The target is the PTS sugar transporter subunit IIA from Arcanobacterium.

Target sequence: MFNIFKRHSGDSPLSHQVDVFSPVPGKLSPLERVPDPTFAGGHMGKGFAVLPESNEFCAPISGEITMIAGTHHAFTVRSEGGAEVLVHIGVNTVGLGGVGFSAVAELGQKVEAGDPVLRIDDTVAQRAVSMLTPVVVTSLVSYAASEPNLEAGAGEPVMVLMPSA

Starting minibinder sequence: MKKKKKEKKKRKKIYKYLLKILKKYSKKNKETKKSYEFLQILLKLLEKALKHDHHDDDDDDDTDSPESSIYMEDVLFRFFYFNNFFHRR

Modelled complex:
Amino acid sequence: MFNIFKRHSGDSPLSHQVDVFSPVPGKLSPLERVPDPTFAGGHMGKGFAVLPESNEFCAPISGEITMIAGTHHAFTVRSEGGAEVLVHIGVNTVGLGGVGFSAVAELGQKVEAGDPVLRIDDTVAQRAVSMLTPVVVTSLVSYAASEPNLEAGAGEPVMVLMPSA
Amino acid sequence: MKKKKKEKKKRKKIYKYLLKILKKYSKKNKETKKSYEFLQILLKLLEKALKHDHHDDDDDDDTDSPESSIYMEDVLFRFFYFNNFFHRR
Repeated sequence: MFNIFKRHSGDSPLSHQVDVFSPVPGKLSPLERVPDPTFAGGHMGKGFAVLPESNEFCAPISGEITMIAGTHHAFTVRSEGGAEVLVHIGVNTVGLGGVGFSAVAELGQKVEAGDPVLRIDDTVAQRAVSMLTPVVVTSLVSYAASEPNLEAGAGEPVMVLMPSA
Repeated sequence: MKKKKKEKKKRKKIYKYLLKILKKYSKKNKETKKSYEFLQILLKLLEKALKHDHHDDDDDDDTDSPESSIYMEDVLFRFFYFNNFFHRR
């Protein structure tokens, strides 16, 4: 019954699309600039990169946290419709062994976009070779992903996942 | 000391086993160019992780480097998302 007919079309598309936000304030870049060939080559999924200007990394979509790395440098969120987004803090940061990383959310927690998930201390940026942070869509179930809007401002989506069925 | 050496040998066997699995996957996915390239990158990362563990093999002292275990976990992490993405299709 919901959203079947006679609905204002603007309401229906907005209620089904998934907006992907940057998990942290910072400069947006093409994913291809990440100095990690599995991300830059698109092997992990379509996405973008951000050079963080904050120590708090937030959920990029609303949904459920489906993975937090044991070293707390990466996490995934899956939307109600099955789209899944990975946030990976920096490059080769697994090698920092979790020192300076902390989780402020739990596996299985329901979140809204913008809710904090991981935090870093000031030492992480000083020790990391690169803080450029890939954000990739790792699962597209019945969605078509837009190209990233690298001019997106605060509070604007960087990518939009539109229902393709 | 004997216990540490036994643990080091176990880790080397696990690394070699994972390398065999990744090579097997690479052969099976040879016709999918994107998958083949990805698995070759992972094999290189795994070999680097094994080299970190091997650097202290000639020195009989305990070189259970946390970095070697972390690098292997990173390879498994990337493989998991590649394999999971592949299976969801």

Every structure and outcome described here is a computed prediction, and none has been checked by experiment.

The first design puts arginine in place of the binder's Asn84, and predicted affinity stays about level. Asn84, on the binder's third helix, only grazes the target's Glu84. The longer, positively charged arginine forms a salt bridge with that glutamate. The pairing is chemically sensible but brings no clear benefit here, perhaps because an exposed ion pair gains little over contact with water. The starting design remains the incumbent.

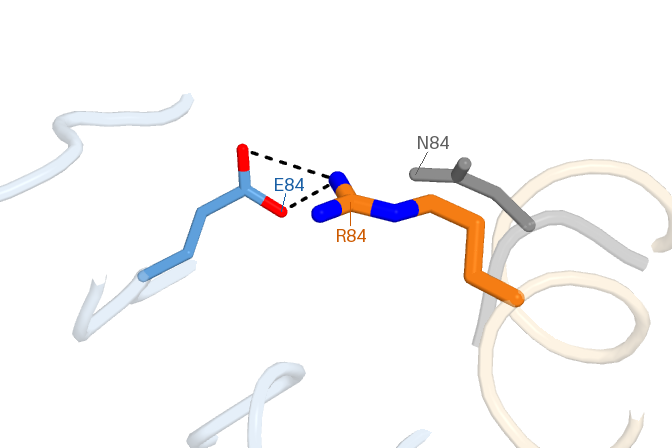
Arginine in place of binder Asn84 beside target Glu84, with the old side chain gray, the new one orange and the target's residues blue. Dashes in these pictures mark polar contacts in a single prediction; the text follows the consensus of the predictions, so the two can differ.

Glutamate in place of the binder's Asp57 is predicted to be harmless, though no improvement. Neither residue holds a steady contact with the target from this spot on the second helix, and the charge is unchanged. Elsewhere, the backbone of binder Lys34 picks up a hydrogen bond to target His43, with no evident benefit. The replacement is not kept.

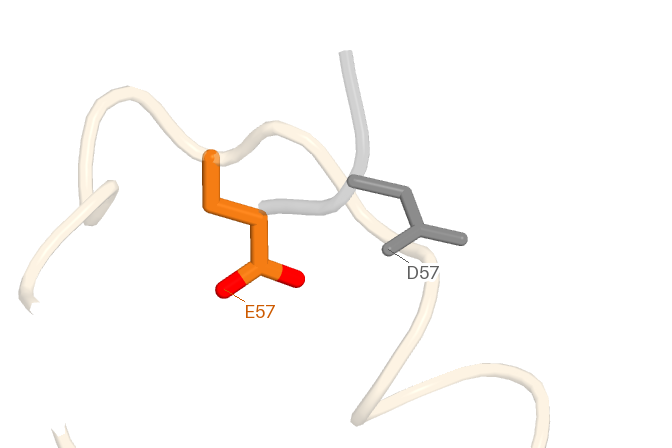
Glutamate in place of binder Asp57, with the old binder laid onto the new pose and no target residue near enough to draw.

With lysine in place of the binder's Pro66, predicted affinity again hardly moves. This loop position makes no lasting contact with the target before or after, which probably explains why it accepts a flexible, charged residue as readily as a rigid one. The incumbent keeps its proline.

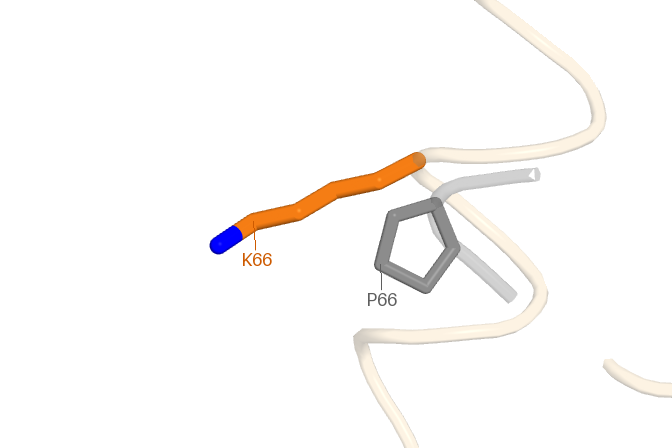
Lysine in place of binder Pro66, with no target residue close enough to be shown.

The next design combines threonine in place of the binder's Ile41, asparagine in place of Asp74 and lysine in place of Arg78, and the result is a predicted loss. In the incumbent, Ile41 on the second helix rests against target Pro37 and Thr38, while Asp74 on the third lies against target Val94. Binder Arg78 forms a salt bridge with target Asp36, hydrogen-bonds to Thr38 and packs against Met44.

The variant cannot be placed on the target with confidence, so its contacts are unknown. Threonine offers less nonpolar surface than isoleucine, asparagine removes a charge, and lysine lacks the broad guanidinium group that lets arginine engage several partners at once. Any of these could contribute, and all three are dropped.

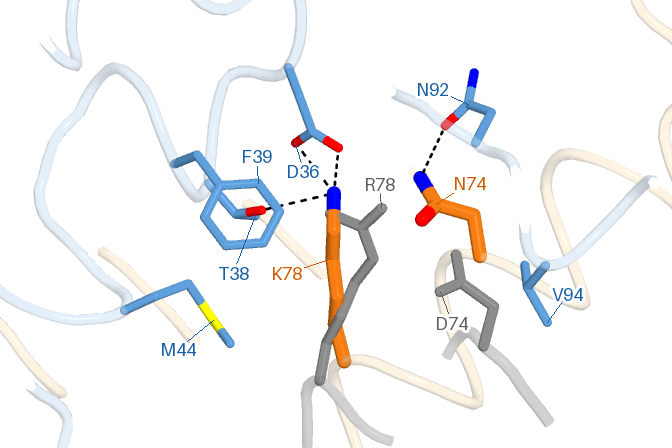
Lysine in place of binder Arg78 and asparagine in place of Asp74, shown with target Asp36, Thr38, Phe39, Met44, Asn92 and Val94.

Leucine in place of the binder's Phe38 is predicted to be harmful. The phenylalanine projects from the second helix onto target Thr38 and His43, and with leucine no reliable binding pose emerges. Since both side chains are hydrophobic, the likely lesson is that this patch needs the reach or flat face of the ring. Phe38 stays.

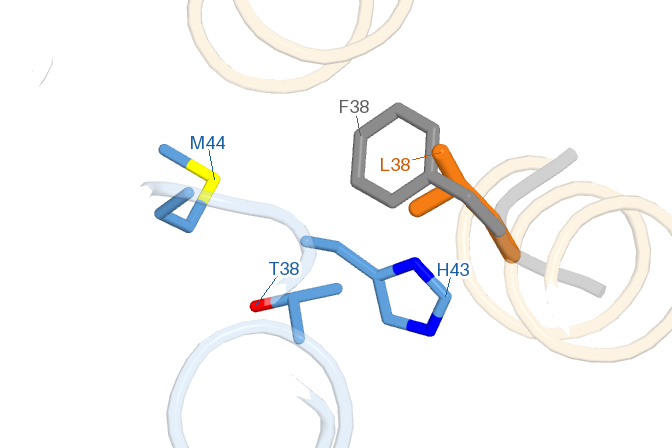
Leucine in place of binder Phe38, near target Thr38, His43 and Met44.

A design with tyrosine in place of the binder's Leu42, phenylalanine in place of Tyr71 and methionine in place of Phe85 is inferior by the score. In the incumbent, Leu42 on the second helix just brushes target Thr38. On the third helix, Tyr71 is in light contact with target Gly95, and Phe85 packs against target Thr138. The variant adds bulk at the first site, removes a hydroxyl at the second and trades a ring for a flexible chain at the third. Its pose is too uncertain to show which change matters, and none is carried forward.

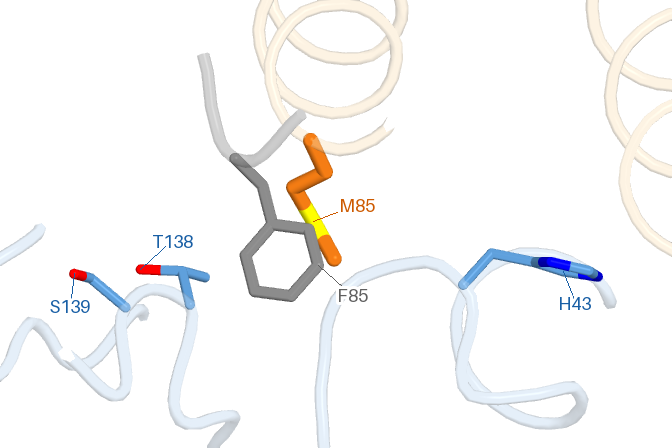
Methionine in place of binder Phe85, with target His43, Thr138 and Ser139.

Alanine in place of the binder's Arg88 leaves predicted affinity essentially unchanged. The arginine sits in the loop after the third helix with no stable target contact, and the alanine only skims target Val141. Losing a long, charged side chain at no clear cost suggests that this position contributes little. The incumbent stands.

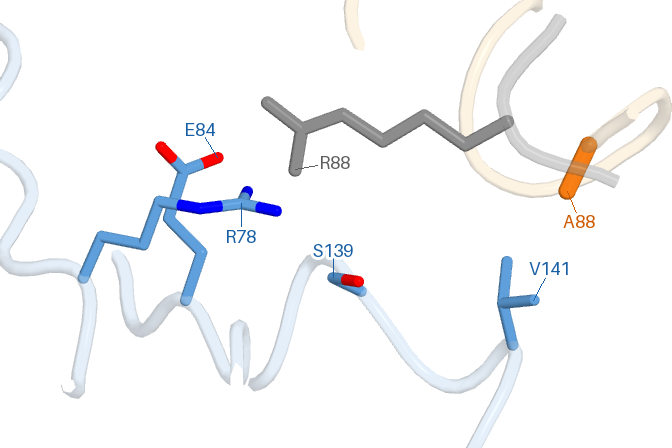
Alanine in place of binder Arg88, shown with the target's Arg78, Glu84, Ser139 and Val141.

Predicted affinity falls with tryptophan in place of the binder's Ile41, phenylalanine in place of Asp74 and tyrosine in place of Phe77. In the incumbent, Ile41 covers target Pro37 and Thr38, Asp74 meets target Val94, and Phe77 on the third helix lies on the nonpolar side chains of target Met67 and Leu86. Each replacement enlarges a residue that is already in contact, so crowding is a plausible cause. With no dependable pose and three changes at once, that remains an inference. The set is discarded.

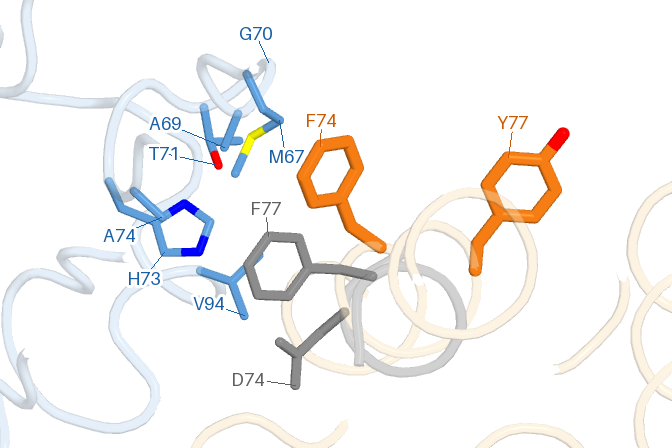
Tyrosine in place of binder Phe77 and phenylalanine in place of Asp74, laid onto the earlier design's pose, with target residues including Met67, Thr71, His73 and Val94.

Alanine in place of the binder's Ile70, glutamine in place of Phe85 and leucine in place of Arg88 together give a predicted gain. Ile70, on the third helix, packs against target Val94, whereas the alanine only grazes Val94 and Thr71. Gln85 keeps the packing that phenylalanine has on target Thr138 and adds hydrogen bonds to the backbone of target Met44 and Thr138. Leu88, like the arginine, finds no steady partner. Elsewhere, binder Phe82 now settles against target His43.

The glutamine offers the most appealing explanation, since its amide can satisfy backbone groups that a phenyl ring can only cover. It is not tested alone, however, so the credit belongs to the set. All three replacements enter the new incumbent.

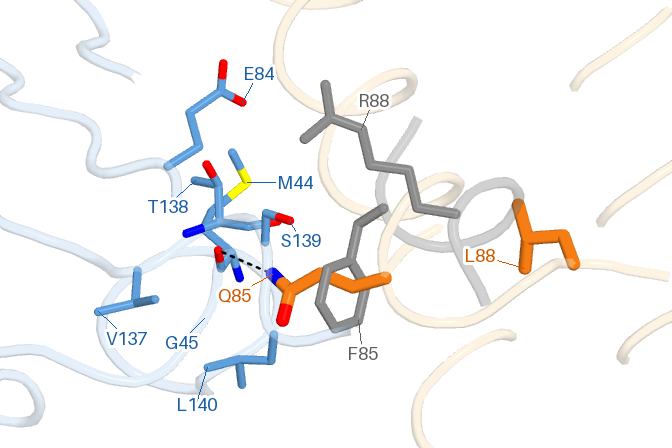
Glutamine in place of binder Phe85 and leucine in place of Arg88, with target residues including Met44, Gly45, Thr138 and Ser139.

Lysine in place of the binder's new Ala70 causes a large predicted loss. The alanine sits lightly against target Thr71 and Val94, and the lysine variant has no trustworthy pose. Both isoleucine and alanine are accommodated here, so the trouble may be a long, charged side chain beside a valine, on a surface with no obvious partner for the charge. Ala70 is retained.

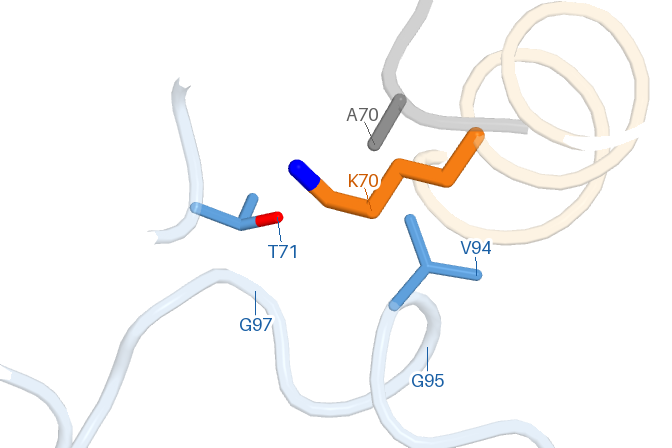
Lysine in place of binder Ala70, near target Thr71, Val94, Gly95 and Gly97.

Tyrosine in place of the binder's Arg78 is predicted to be very harmful. The arginine ties together target Asp36, Thr38 and Met44, and with tyrosine the complex is no longer confidently modelled. A phenol can pack and hydrogen-bond, but it cannot form the salt bridge to the aspartate, and its rigid ring may fit poorly where arginine can bend. The incumbent is unchanged.

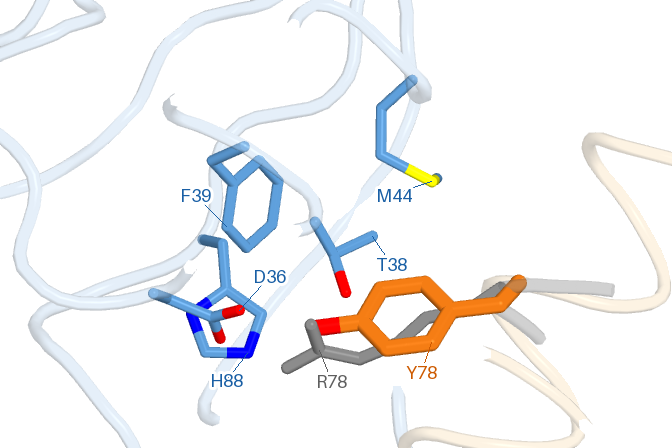
Tyrosine in place of binder Arg78, with target Asp36, Thr38, Phe39, Met44 and His88.

With threonine in place of the binder's Tyr71, predicted affinity falls sharply. In the present incumbent, the tyrosine packs on target Val94 and Gly95. Glycine leaves the backbone exposed, a flat surface well suited to a ring, and a short, branched threonine probably cannot cover it. No convincing pose is found, and Tyr71 stays. The earlier phenylalanine here came with other changes, so whether the hydroxyl also matters is unresolved.

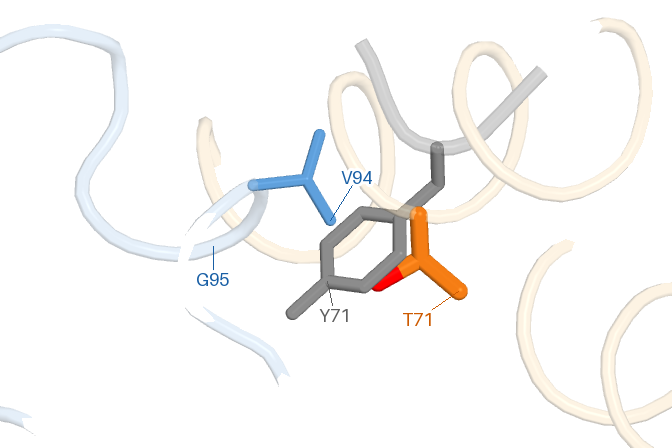
Threonine in place of binder Tyr71, beside target Val94 and Gly95.

Tyrosine in place of the binder's Phe77, now on its own, is far inferior by the score. The phenylalanine rests on target Met67 and Leu86, and adding only a hydroxyl leaves the variant without a reliable pose. This nonpolar patch probably has no room for the group, or buries it without a hydrogen-bond partner. The same replacement may have contributed to the earlier loss alongside tryptophan and phenylalanine, though that does not clear those two. Phe77 is kept.

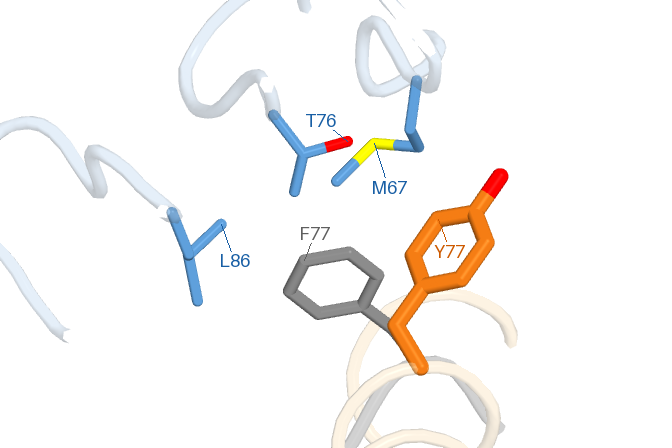
Tyrosine in place of binder Phe77, against target Met67, Thr76 and Leu86.

Serine in place of the binder's Arg78 brings a large predicted loss. Serine is uncharged and presumably too short to reproduce the salt bridge to target Asp36, the hydrogen bond to Thr38 or the packing on Met44, and the pose becomes uncertain. A small residue thus fares as badly as a large aromatic one, which points to arginine's combination of charge, reach and hydrogen bonding. The loss with lysine fits that reading, although lysine is never tested alone. Arg78 remains.

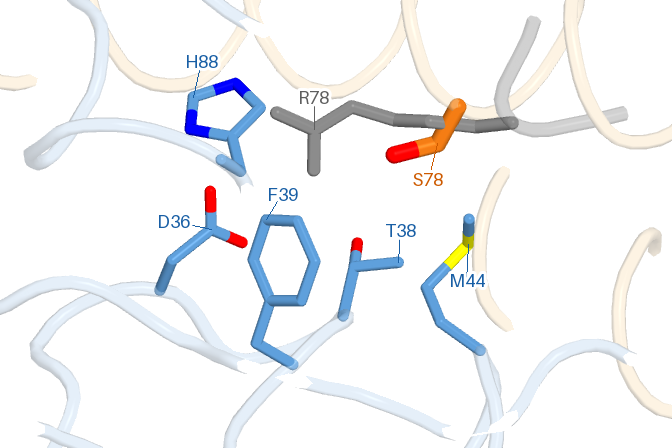
Serine in place of binder Arg78, shown with target Asp36, Thr38, Phe39, Met44 and His88.

Arginine in place of the binder's Asn84, tried again on the current incumbent, is predicted to be helpful. Here the asparagine only brushes target Thr138. The arginine forms a salt bridge with target Glu84, hydrogen-bonds to the backbone of Thr138 and packs on Leu140. There are apparent costs: it comes close to the like charge of the target's own Arg78, and binder Gln85 loses its hydrogen bond to the Thr138 backbone.

In the starting design, this replacement supplies only the salt bridge and changes little. The added backbone bond and packing may account for the difference, and a neutral replacement can evidently merit another test once its neighbours change. Arg84 joins the incumbent.

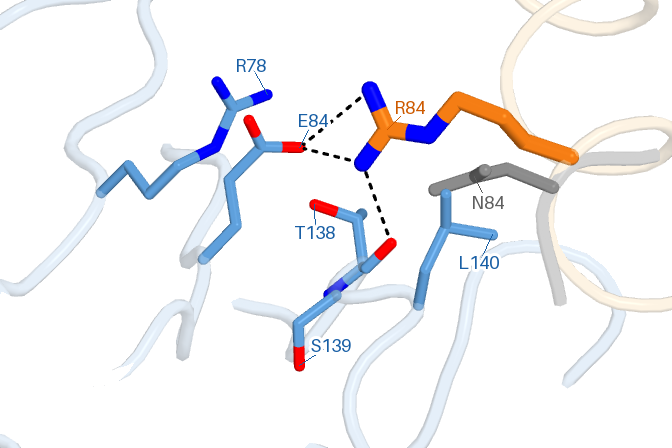
Arginine in place of binder Asn84, among the target's Arg78, Glu84, Thr138, Ser139 and Leu140.

A design carrying arginine in place of the binder's Glu37, leucine in place of Ile41 and glutamine in place of Arg84 shows a steep fall in predicted affinity. Glu37, on the second helix, makes only slight contact with target His43, and its charge is now reversed. Leucine reshapes the side chain that fits against target Pro37 and Thr38, while glutamine cannot keep the salt bridge to target Glu84. The variant has no credible pose, and the loss cannot be assigned to one change. Earlier designs dock with a neutral asparagine at binder position 84, so the missing salt bridge is unlikely to be the whole story. None of the three is adopted.

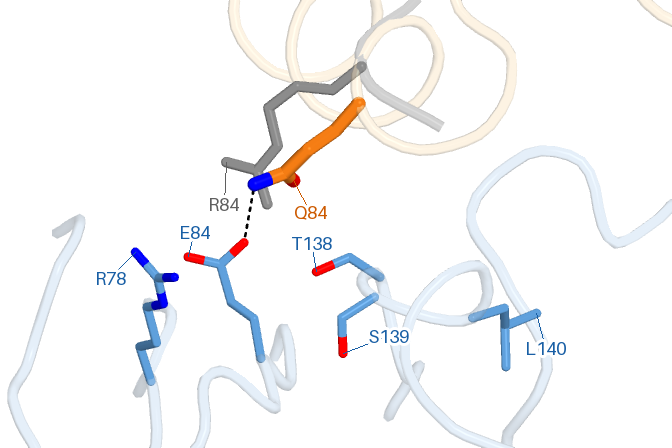
Glutamine in place of binder Arg84, with the target's Arg78, Glu84, Thr138, Ser139 and Leu140.

Predicted affinity rises with valine in place of the binder's Tyr81. From the third helix, the tyrosine spreads across target Met44, Met67, Thr76 and Thr138, while the valine keeps only Met44 and Thr138. Binder Gln85 regains its hydrogen bond to the backbone of target Thr138, and binder Phe77 now reaches target Met44 and Thr76 as well as Met67 and Leu86. The smaller side chain may let its neighbours seat better, outweighing the contact it gives up. Val81 is carried forward.

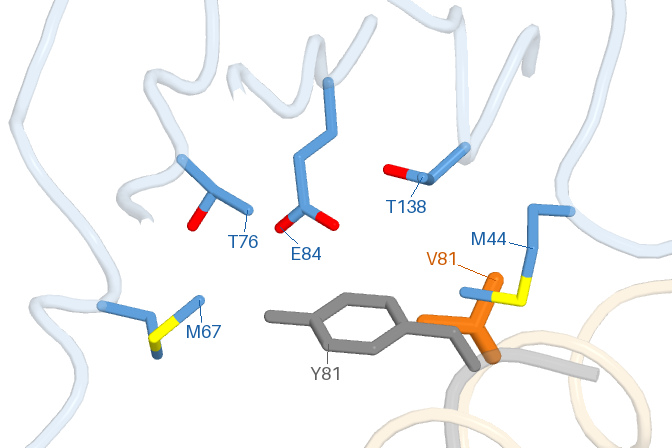
Valine in place of binder Tyr81, with target Met44, Met67, Thr76, Glu84 and Thr138.

This design is the best overall, far superior to the start by the score and with a confidently predicted interface. It differs from the starting binder at Ala70, Val81, Arg84, Gln85 and Leu88.

Final sequence: MKKKKKEKKKRKKIYKYLLKILKKYSKKNKETKKSYEFLQILLKLLEKALKHDHHDDDDDDDTDSPESSAYMEDVLFRFFVFNRQFHLR

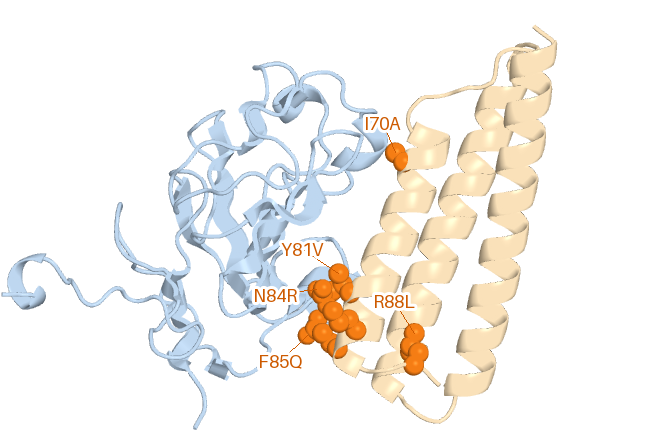
The whole final complex, with the target pale blue, the binder pale orange and the side chains that differ from the start as orange spheres.

The predictions favor an interface carried mainly by the binder's third helix. They call for arginine at binder position 78 to engage target Asp36, Thr38 and Met44, phenylalanine at 77 for the patch around target Met67 and Leu86, and tyrosine at 71 over target Val94 and Gly95. Further along, they prefer a compact valine at 81 and an arginine at 84 that reaches both target Glu84 and the Thr138 backbone. Glutamine at 85, bonding to the target backbone at Met44 and Thr138, and alanine at 70 are supported only as part of a set. On the second helix, the predictions favor keeping the ring of Phe38 against target Thr38 and His43. Binder Ile41 and Asp74 also make contact and are reasonable to keep, though neither is varied alone.

The replacements to avoid, by these predictions, are tyrosine or serine at binder position 78, a hydroxyl on the ring at 77, lysine at 70, and the loss of the rings at 38 and 71 to leucine and threonine. Binder positions 57, 66 and 88 show little effect from the single replacements tried and seem to offer the most freedom.